# A helical minibinder against a DUF3788 family protein

The starting design was a 63-residue, three-helix minibinder that rested its second helix against a DUF3788 family protein from Eubacteriales. Every structure and effect described here was computed, and none was measured.

Target: MNEIKIEDYICEKLSLDEQKIALDFVDYLEKEKFIFVKDNGYWKDKIYYLIKYKNEAICFIVIKDPEEPENHWTAWSDDMDSKWLKEISEDEEIKKLAWKHVDLCGNCGSCSGGTRKVILGKEFEKVCGCTFRIDNPNSEDLKFMKIMVQIRKKEIAK

Starting design: MEALLREIEGHFAAIPGASPSARHRHERALDRLYLELVAIVGEEEATRVLDAFARKHGVKPHR

Here is the predicted structure of the unmutated complex.
């Protein structure tokens, strides 16, 4: 069977307005040479894609998670060390969006309860290993998402 | 084999109390471990094993 592309799920599962934003992000990732890995395993009805650059995981995308019906699609950053975020200070609006999406640890027992991180000049306690979580991204979130993956790409390329 | 099953159960046990982000990480890990178990016992048995852990820990299996 041919592997289904993320674009096909986006077009099938998301509204037209959501498709615009999600497809824009996917197109950006493809142009920037990120690789999509479809997760095929026990959760056959879940739609996960891991995004990698040079064998490093950057983020993952979930579409229509049945456990979260209010979240039509979600992107997480997949970084364990966010030191690269300490030094960047550009757009105040982008900084506010980043701070809004910092994913605080829920004490799940799978890590040591999160870590203290400095993110674009602001300190956060107990941040999850996936630093950012963005549910139902809007057009401003899309700008933030593109900026973050580009910064991570430049970090990996060095 | 015992280590693999303990690791699988550990992830299922952690899901009910997990944040959405932690739940997704557990689910991704279980997809990987499931494929390891399939290589040992086959898909039918591996699915039966994980379904049993899901029921034990109140996690809805999704197929």
């Amino acid at each position: 069977m041919n592997e289904i592309k993320i674009e096909d799920y986006i077009c099938e599962k998301l509204s037209l307005d959501e498709q615009k934003i999600a497809l824009d992000f996917v197109d950006y990732l493809e142009k920037e040479k990120f690789i999509f890995v479809k997760d095929n395993g026990y959760w056959k009805d879940k739609i996960y894609y891991l995004i990698k650059y040079k064998n490093e995981a950057i983020c993952f995308i979930v579409i229509k998670d049945p456990e979260e019906p209010e979240n039509h699609w979600t992107a997480w950053s997949d970084d364990m060390d966010s030191k690269w975020l300490k030094e960047i200070s550009e757009d105040e609006e982008i900084k506010k969006l980043a701070w809004k999406h910092v994913d605080l640890c829920g004490n799940c027992g799978s890590c040591s309860g999160g870590t203290r991180k400095v993110i674009l000049g602001k300190e956060f306690e107990k941040v999850c290993g996936c630093t950012f979580r963005i549910d139902n991204p809007n057009s401003e979130d899309l700008k933030f998402m593109k900026i973050m993956v580009q910064i991570r790409k430049k970090e990996i390329a060095k | 084999m015992e280590a693999l099953l303990r690791e699988i159960e550990g992830h299922f046990a952690a899901i009910p109390g997990a944040s959405p982000s932690a739940r997704h990480r557990h689910e991704r890990a279980l997809d990987r471990l499931y494929l390891e178990l399939v290589a040992i016992v086959g898909e039918e048995e591996a699915t039966r094993v994980l379904d049993a852990f899901a029921r034990k820990h109140g996690v809805k299996p999704h197929r």

Early in helix 2, binder Ser21 and His24 faced strands carrying target Tyr48, Phe60, Val62 and Trp76, while binder Arg23 paired with target Asp65 and Glu68. Farther along, binder Asp31 hydrogen-bonded to the backbone of a target loop at Tyr42 and Trp43. Helices 1 and 3 and the binder's tail also gathered around those two aromatic residues.

Each variant was made from the best design so far, called the template, and compared with it.

## 1. p.Ala29His, p.Asp31Glu, p.Tyr34His and p.Lys60Glu

The predicted effect of these edits on binding was a large reduction. The variant could not be placed reliably and was dropped. Binder Ala29 and Lys60 had contributed little contact, whereas Asp31 had held the target loop's backbone and Tyr34 had covered target Gly41 and Tyr42. A longer glutamate may have overshot those hydrogen bonds, though no edit was isolated.

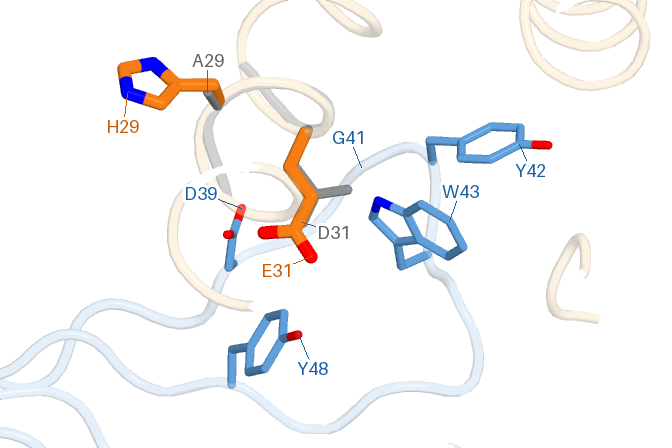
Edits p.Asp31Glu and p.Ala29His are laid onto the template's pose near target Asp39, Tyr42 and Trp43, with old side chains gray, new ones orange and target residues blue. These views use one predicted model apiece and draw its polar contacts as dashes; the text goes by what most predictions agree on, which may be fewer bonds.

## 2. p.His24Asn and p.Tyr34Phe

This variant showed a gain in predicted affinity and became the template. Binder Asn24 touched only target Trp76, giving up histidine's wider packing and its hydrogen bonds to target Tyr48 and Asp65. Binder Phe34 still covered target Gly41 and Tyr42, and binder Leu35 now reached that glycine. With more contacts lost than gained, the interface did not readily explain the improvement.

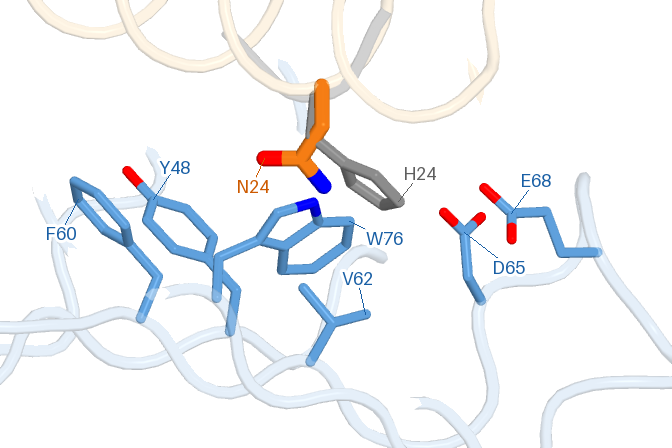
Edit p.His24Asn is shown among target Tyr48, Phe60, Asp65 and Trp76.

## 3. p.Phe34Tyr and p.Leu50Lys

For modelled binding, this pair was strongly detrimental, leaving no dependable pose, and the template stood. Binder Phe34 and Leu50 had both lain against target Tyr42. Since the starting design had accommodated Tyr34, the likelier cause was Lys50, which would bring a charge into a nonpolar contact on helix 3.

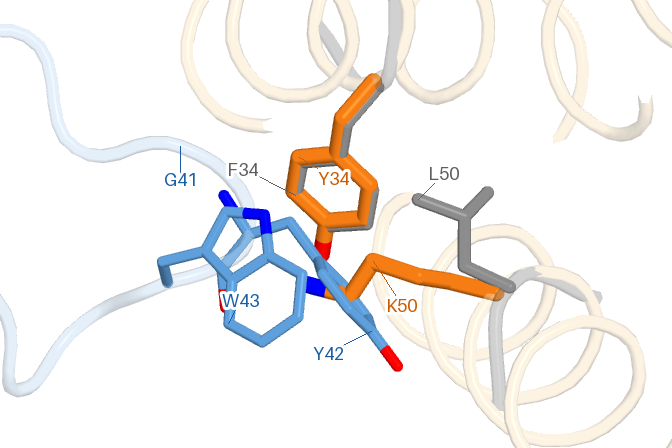
Edits p.Phe34Tyr and p.Leu50Lys are overlaid on the template's pose beside target Gly41, Tyr42 and Trp43.

## 4. p.Leu50Phe

With p.Leu50Phe, the complex was predicted to hold about as before, and the edit was not kept. The ring met target Tyr42 just as leucine had, suggesting room for either large hydrophobic side chain. Elsewhere, binder Asn24 and Glu27 gained hydrogen bonds to target Tyr48, while that glutamate lost a backbone hydrogen bond with target Trp43.

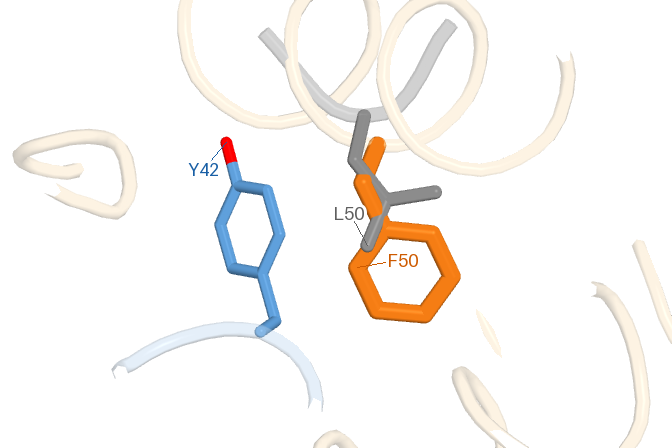
Edit p.Leu50Phe is shown beside target Tyr42.

## 5. p.Ser21Tyr, p.Glu27Tyr and p.Asp31Met

Judged against the template, these edits sharply reduced predicted binding and were discarded. No trustworthy pose emerged. Three polar contacts on helix 2 had been changed together: Ser21 with target Asp103 and Arg133, Glu27 with target Lys46, and Asp31 with the target backbone from Gly41 to Trp43. Methionine could hardly reproduce aspartate's hydrogen bonds, and the tyrosines may have added crowding.

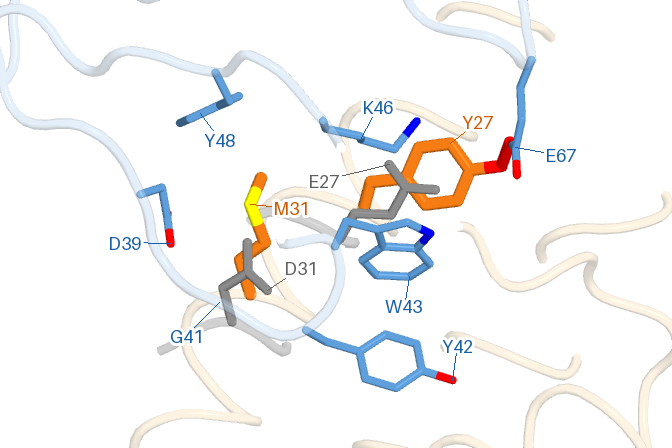
Edits p.Asp31Met and p.Glu27Tyr appear with target Tyr42, Trp43, Lys46 and Tyr48.

## 6. p.Asn24Gln and p.Phe34Tyr

This variant showed essentially no change in computed affinity, so the template stayed. The longer binder Gln24 hydrogen-bonded to target Asp65, Glu68, Trp76 and Arg133, while binder Tyr34 kept phenylalanine's contacts. Polar groups must shed water to pair, which may have cancelled the benefit. The salt bridge from binder Glu43 to target Lys44 also disappeared.

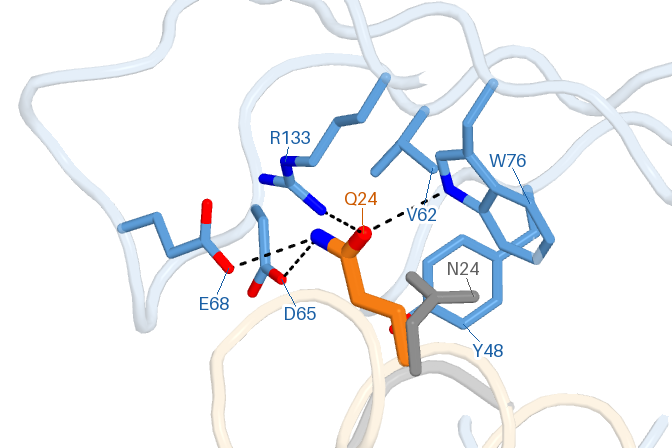
Edit p.Asn24Gln is shown among target Asp65, Glu68, Trp76 and Arg133.

## 7. p.Ser21Thr

For predicted binding, p.Ser21Thr was detrimental, and the template kept serine. Near the start of helix 2, binder Ser21 had hydrogen-bonded to both target Asp103 and Arg133, but threonine held only the arginine. In this setting, its extra methyl group may have turned the hydroxyl away from the aspartate.

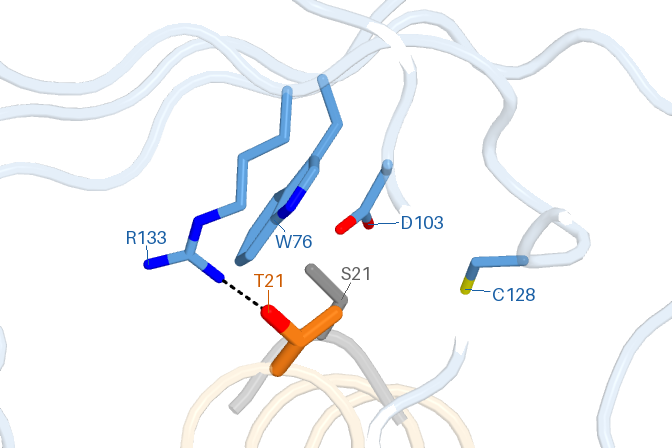
Edit p.Ser21Thr appears with target Trp76, Asp103, Cys128 and Arg133.

## 8. p.Pro20Arg

Owing to p.Pro20Arg, the modelled complex weakened, and the variant was set aside. Binder Arg20 kept proline's contact with target Glu68 and added salt bridges to it and to target Asp135, but also approached target Arg133. That repulsion, or the loss of a rigid proline at the head of the helix, may have outweighed the new pairing here.

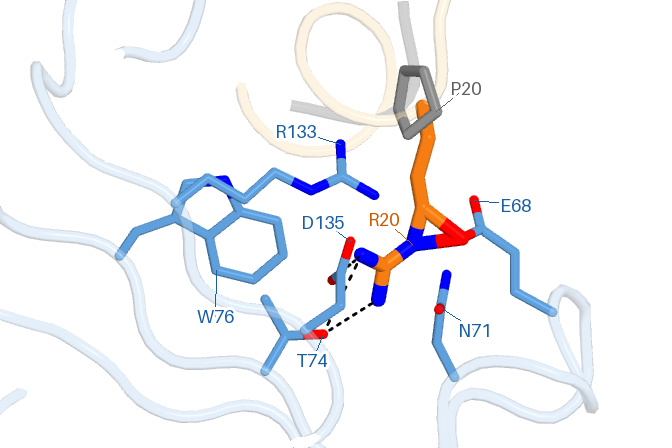
Edit p.Pro20Arg is shown near target Glu68, Arg133 and Asp135.

## 9. p.Asn24Tyr, p.Asp31Asn, p.Leu50Phe and p.His62Pro

The joint effect on predicted binding was an improvement, and all four edits entered the template. Binder Tyr24 spread across target Phe60, Trp76 and Cys130. Binder Asn31 kept the bonds to the backbone of target Tyr42 and Trp43 and added one to target Asp39, an acid better matched by an amide than by another carboxylate.

Binder Pro62 exchanged histidine's contact with target Glu67 for packing against Tyr42 and Trp43, while binder Phe50 stayed on that tyrosine. The gain could not be assigned to one edit, although p.Leu50Phe alone had been neutral.

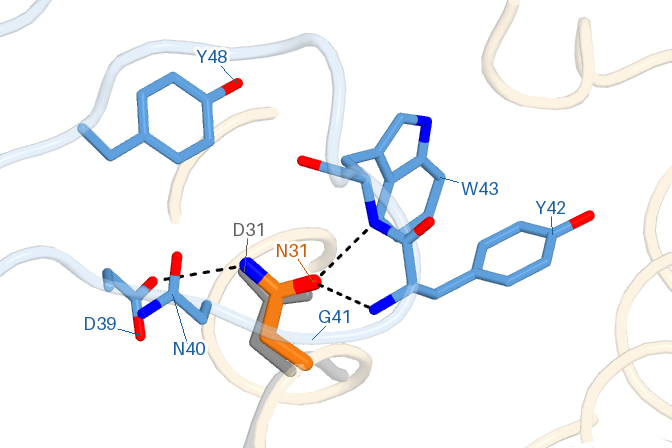
Edit p.Asp31Asn is shown along the target loop from Asp39 to Trp43.

## 10. p.Ser21Gln, p.Glu27Trp and p.Arg28Ile

This variant suffered a large loss in predicted affinity and was dropped without a settled pose. Binder Ser21 had hydrogen-bonded to target Trp76 and Asp103, and binder Glu27 had engaged target Lys46 and Tyr48. Larger replacements may have fitted neither site. Binder Arg28 had only grazed the target, though its removal could still have contributed.

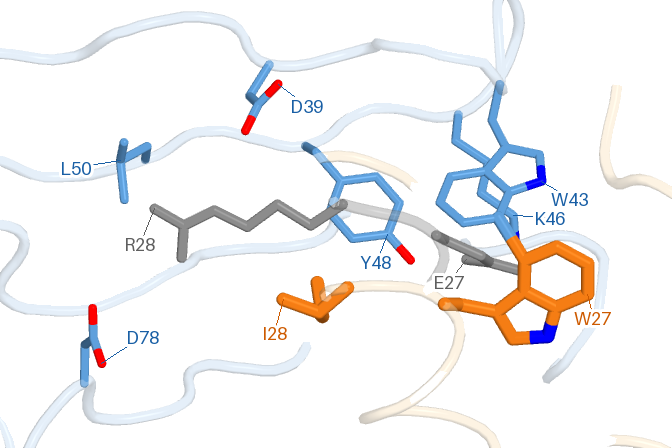
Edits p.Glu27Trp and p.Arg28Ile appear with target Trp43, Lys46, Tyr48 and Asp78.

## 11. p.Asn31Leu, p.Thr47Phe and p.Phe50Val

For computed binding, these edits were severely detrimental and were not kept. The variant's placement was uncertain. Leucine resembles asparagine in size but could not supply the side-chain hydrogen bonds from binder position 31 to the target loop. On helix 3, shrinking Phe50 and enlarging the marginal Thr47 may also have disturbed the seat for target Tyr42.

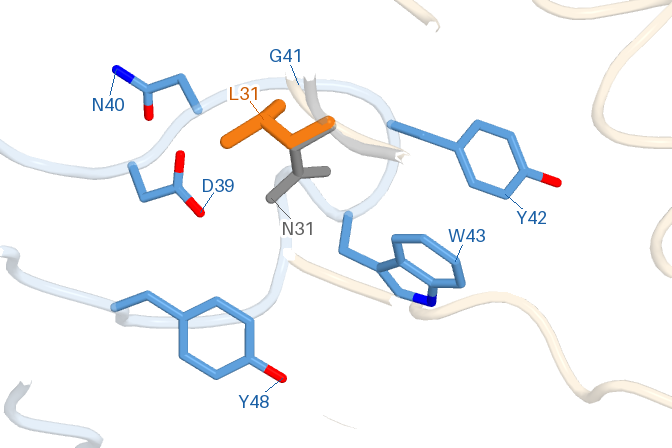
Edit p.Asn31Leu is laid onto the template's pose beside target Asp39, Tyr42 and Trp43.

## 12. p.Asn31Ala and p.Glu43Asp

Owing to this pair, the complex was predicted to weaken, and the template stood. Binder Asp43 preserved the salt bridge to target Lys44. Binder Ala31, however, lost the hydrogen bonds to target Asp39 and the neighbouring backbone and scarcely reached the loop. The missing amide was therefore the more probable cause.

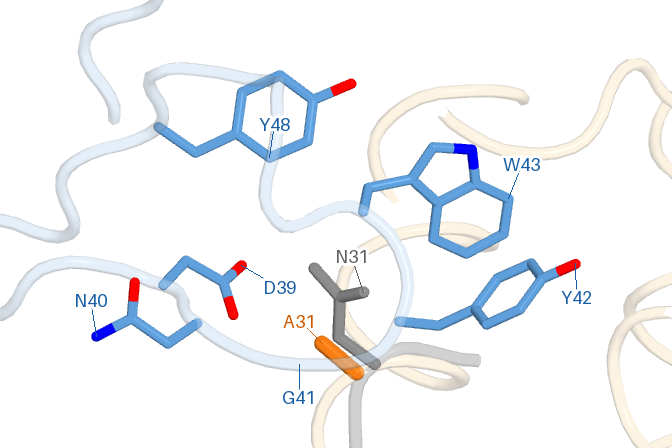
Edit p.Asn31Ala is shown with target Asp39, Asn40, Gly41, Tyr42 and Trp43.

## 13. p.Leu30Met

The effect of p.Leu30Met on modelled binding was an improvement, and it was carried forward. Both side chains lay against target Trp43. With methionine, binder Asn31 and Val59 also met that tryptophan, while binder Phe12 left it. The flexible, unbranched chain perhaps let its neighbours settle more closely around the indole.

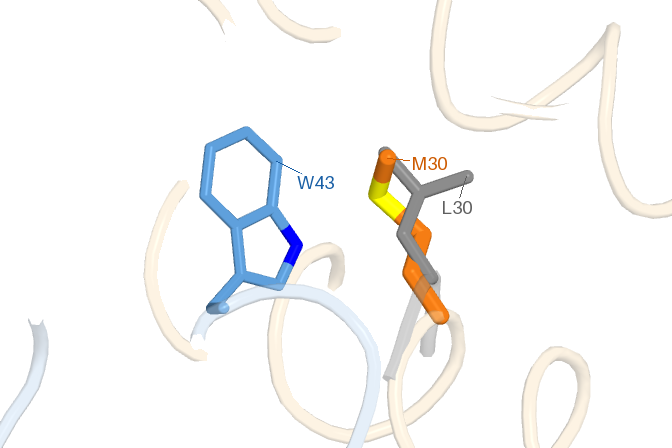
Edit p.Leu30Met is shown beside target Trp43.

## 14. p.Arg23Leu, p.Tyr24Val, p.Ala54Gly and p.Val59Glu

This variant showed a steep loss in expected affinity, had no reliable pose and was discarded. The edits removed binder Arg23's charge from beside target Asp65, Glu67 and Glu68, and took binder Tyr24's ring away from target Phe60 and Trp76. They also put an acid where binder Val59 had touched target Trp43. Any of these could have mattered, as could a loosening of helix 3 by glycine.

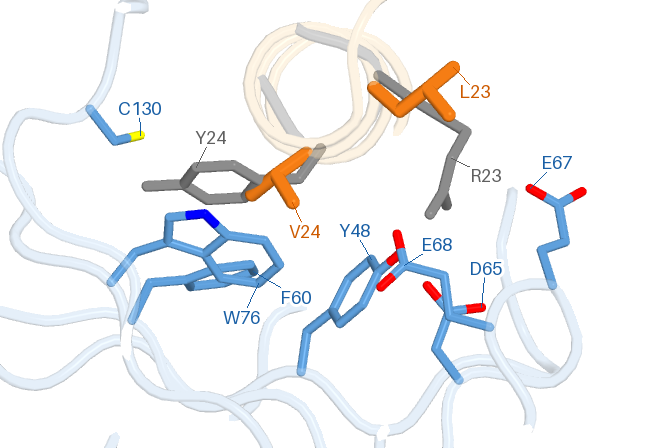
Edits p.Arg23Leu and p.Tyr24Val are overlaid on the template's pose near target Phe60, Asp65, Glu68 and Trp76.

## 15. p.Pro20Arg, p.Ser21Thr and p.Tyr24Met

For predicted binding, this combination was beneficial, and it became the template. Binder Arg20 again paired with target Glu68 and Asp135 near Arg133, but now also lay along target Asn71, Thr74 and Trp76, hydrogen-bonding to Thr74. Binder Thr21 bonded to target Trp76, Asp103 and Arg133 and nestled against Cys128 and Cys130. Binder Met24 kept contact with target Phe60 and Trp76 and added Tyr48.

The first two edits had each been unfavorable alone, when the binder carried Asn24. Flexible Met24 may have let this end of the helix seat differently, but the two might also have needed each other or the intervening template changes.

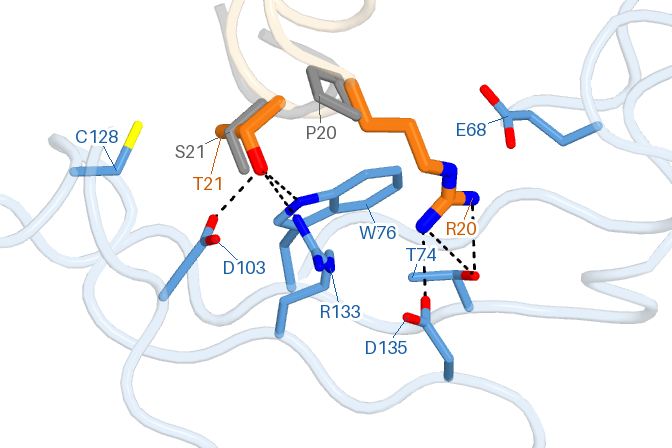
Edits p.Pro20Arg and p.Ser21Thr appear among target Glu68, Trp76, Asp103, Arg133 and Asp135.

## 16. p.Phe12Val, p.Ala14Asn, p.Phe34Met and p.Val59Glu

Owing to these edits, the computed complex weakened greatly and lost any well-defined pose, so none was kept. Binder Phe12 and Phe34 had flanked target Tyr42, binder Val59 had touched target Trp43, and binder Ala14 had made a backbone hydrogen bond with target Ser110. Stripping nonpolar cover from the two target rings was a plausible cause. Both variants carrying p.Val59Glu fared badly, but neither isolated it.

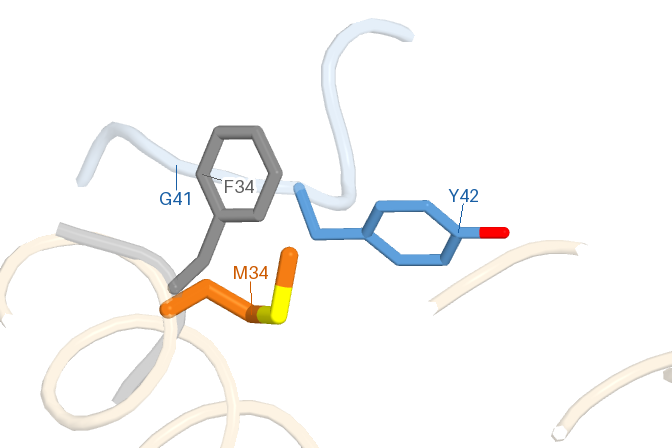
Edit p.Phe34Met is laid onto the template's pose beside target Gly41 and Tyr42.

## 17. p.Phe12Ile, p.Arg23Ala and p.Glu27Arg

The net effect on predicted binding was about neutral, and the template was retained. Binder Ile12 and Ala23 made no lasting contact, giving up target Tyr42 and the salt bridges to target Asp65 and Glu68, respectively. Binder Arg27 stretched along target Trp43, Lys46 and Tyr48 despite sharing the lysine's charge. New contacts from binder Arg25 to target Asp78 and from binder Met30 to target Tyr42 may have compensated.

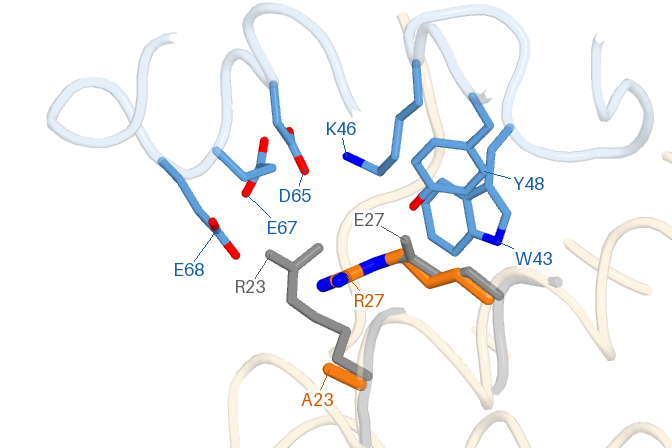
Edits p.Glu27Arg and p.Arg23Ala are shown with target Trp43, Lys46, Asp65 and Glu68.

## 18. p.Met24Phe and p.Phe50Leu

This variant showed a loss in predicted affinity and was not adopted. Binder Phe24 met target Tyr48, Phe60 and Trp76 as methionine had, and binder Leu50 remained on target Tyr42. Only the salt bridge from binder Arg28 to target Asp78 vanished, so the contacts explained little. Leucine and phenylalanine had earlier been interchangeable at binder position 50, which pointed tentatively to a poorer fit of Phe24 in this template.

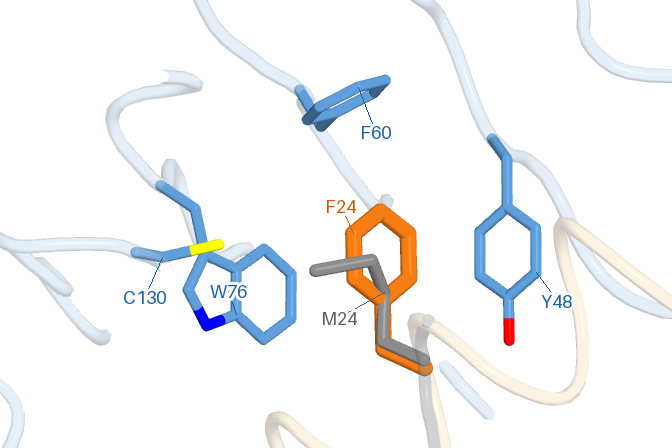
Edit p.Met24Phe appears among target Tyr48, Phe60, Trp76 and Cys130.

## The final design and what the target favored

Variant 15 was the best overall and was predicted to bind far better than the start. It carried p.Pro20Arg, p.Ser21Thr, p.His24Met, p.Leu30Met, p.Asp31Asn, p.Tyr34Phe, p.Leu50Phe and p.His62Pro.

Final design: MEALLREIEGHFAAIPGASRTARMRHERAMNRLFLELVAIVGEEEATRVFDAFARKHGVKPPR

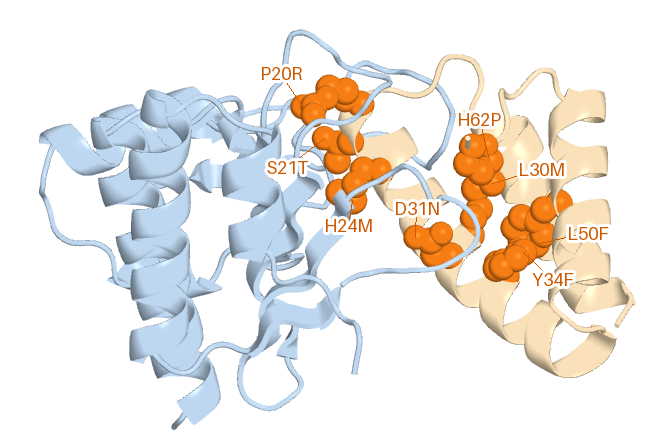
The final complex is shown with the target pale blue, the binder pale orange and the side chains that differ from the start as orange spheres.

The predictions favored a binder that held two regions. At the target's Tyr42 and Trp43 loop, they favored a short hydrogen-bonding side chain at binder position 31, where asparagine could engage both the backbone and target Asp39. Around it belonged a nonpolar enclosure: binder Met30, an aromatic ring at 34, leucine or phenylalanine at 50, and Val59 and Pro62 in the tail. Around target Trp76, they favored binder Arg20, Thr21 and Met24 as a set, supplying a charge for the target's acids, a small hydroxyl-bearing residue and a pliable hydrophobic chain for the aromatic strands.

The predictions argued against charges at binder positions 50 and 59, bulky residues at 21, and longer or nonpolar residues at 31, although all of that evidence came from combined edits. The salt bridges at binder positions 23 and 27 were expendable in one combination, and adding polar contacts did not by itself ensure stronger predicted binding.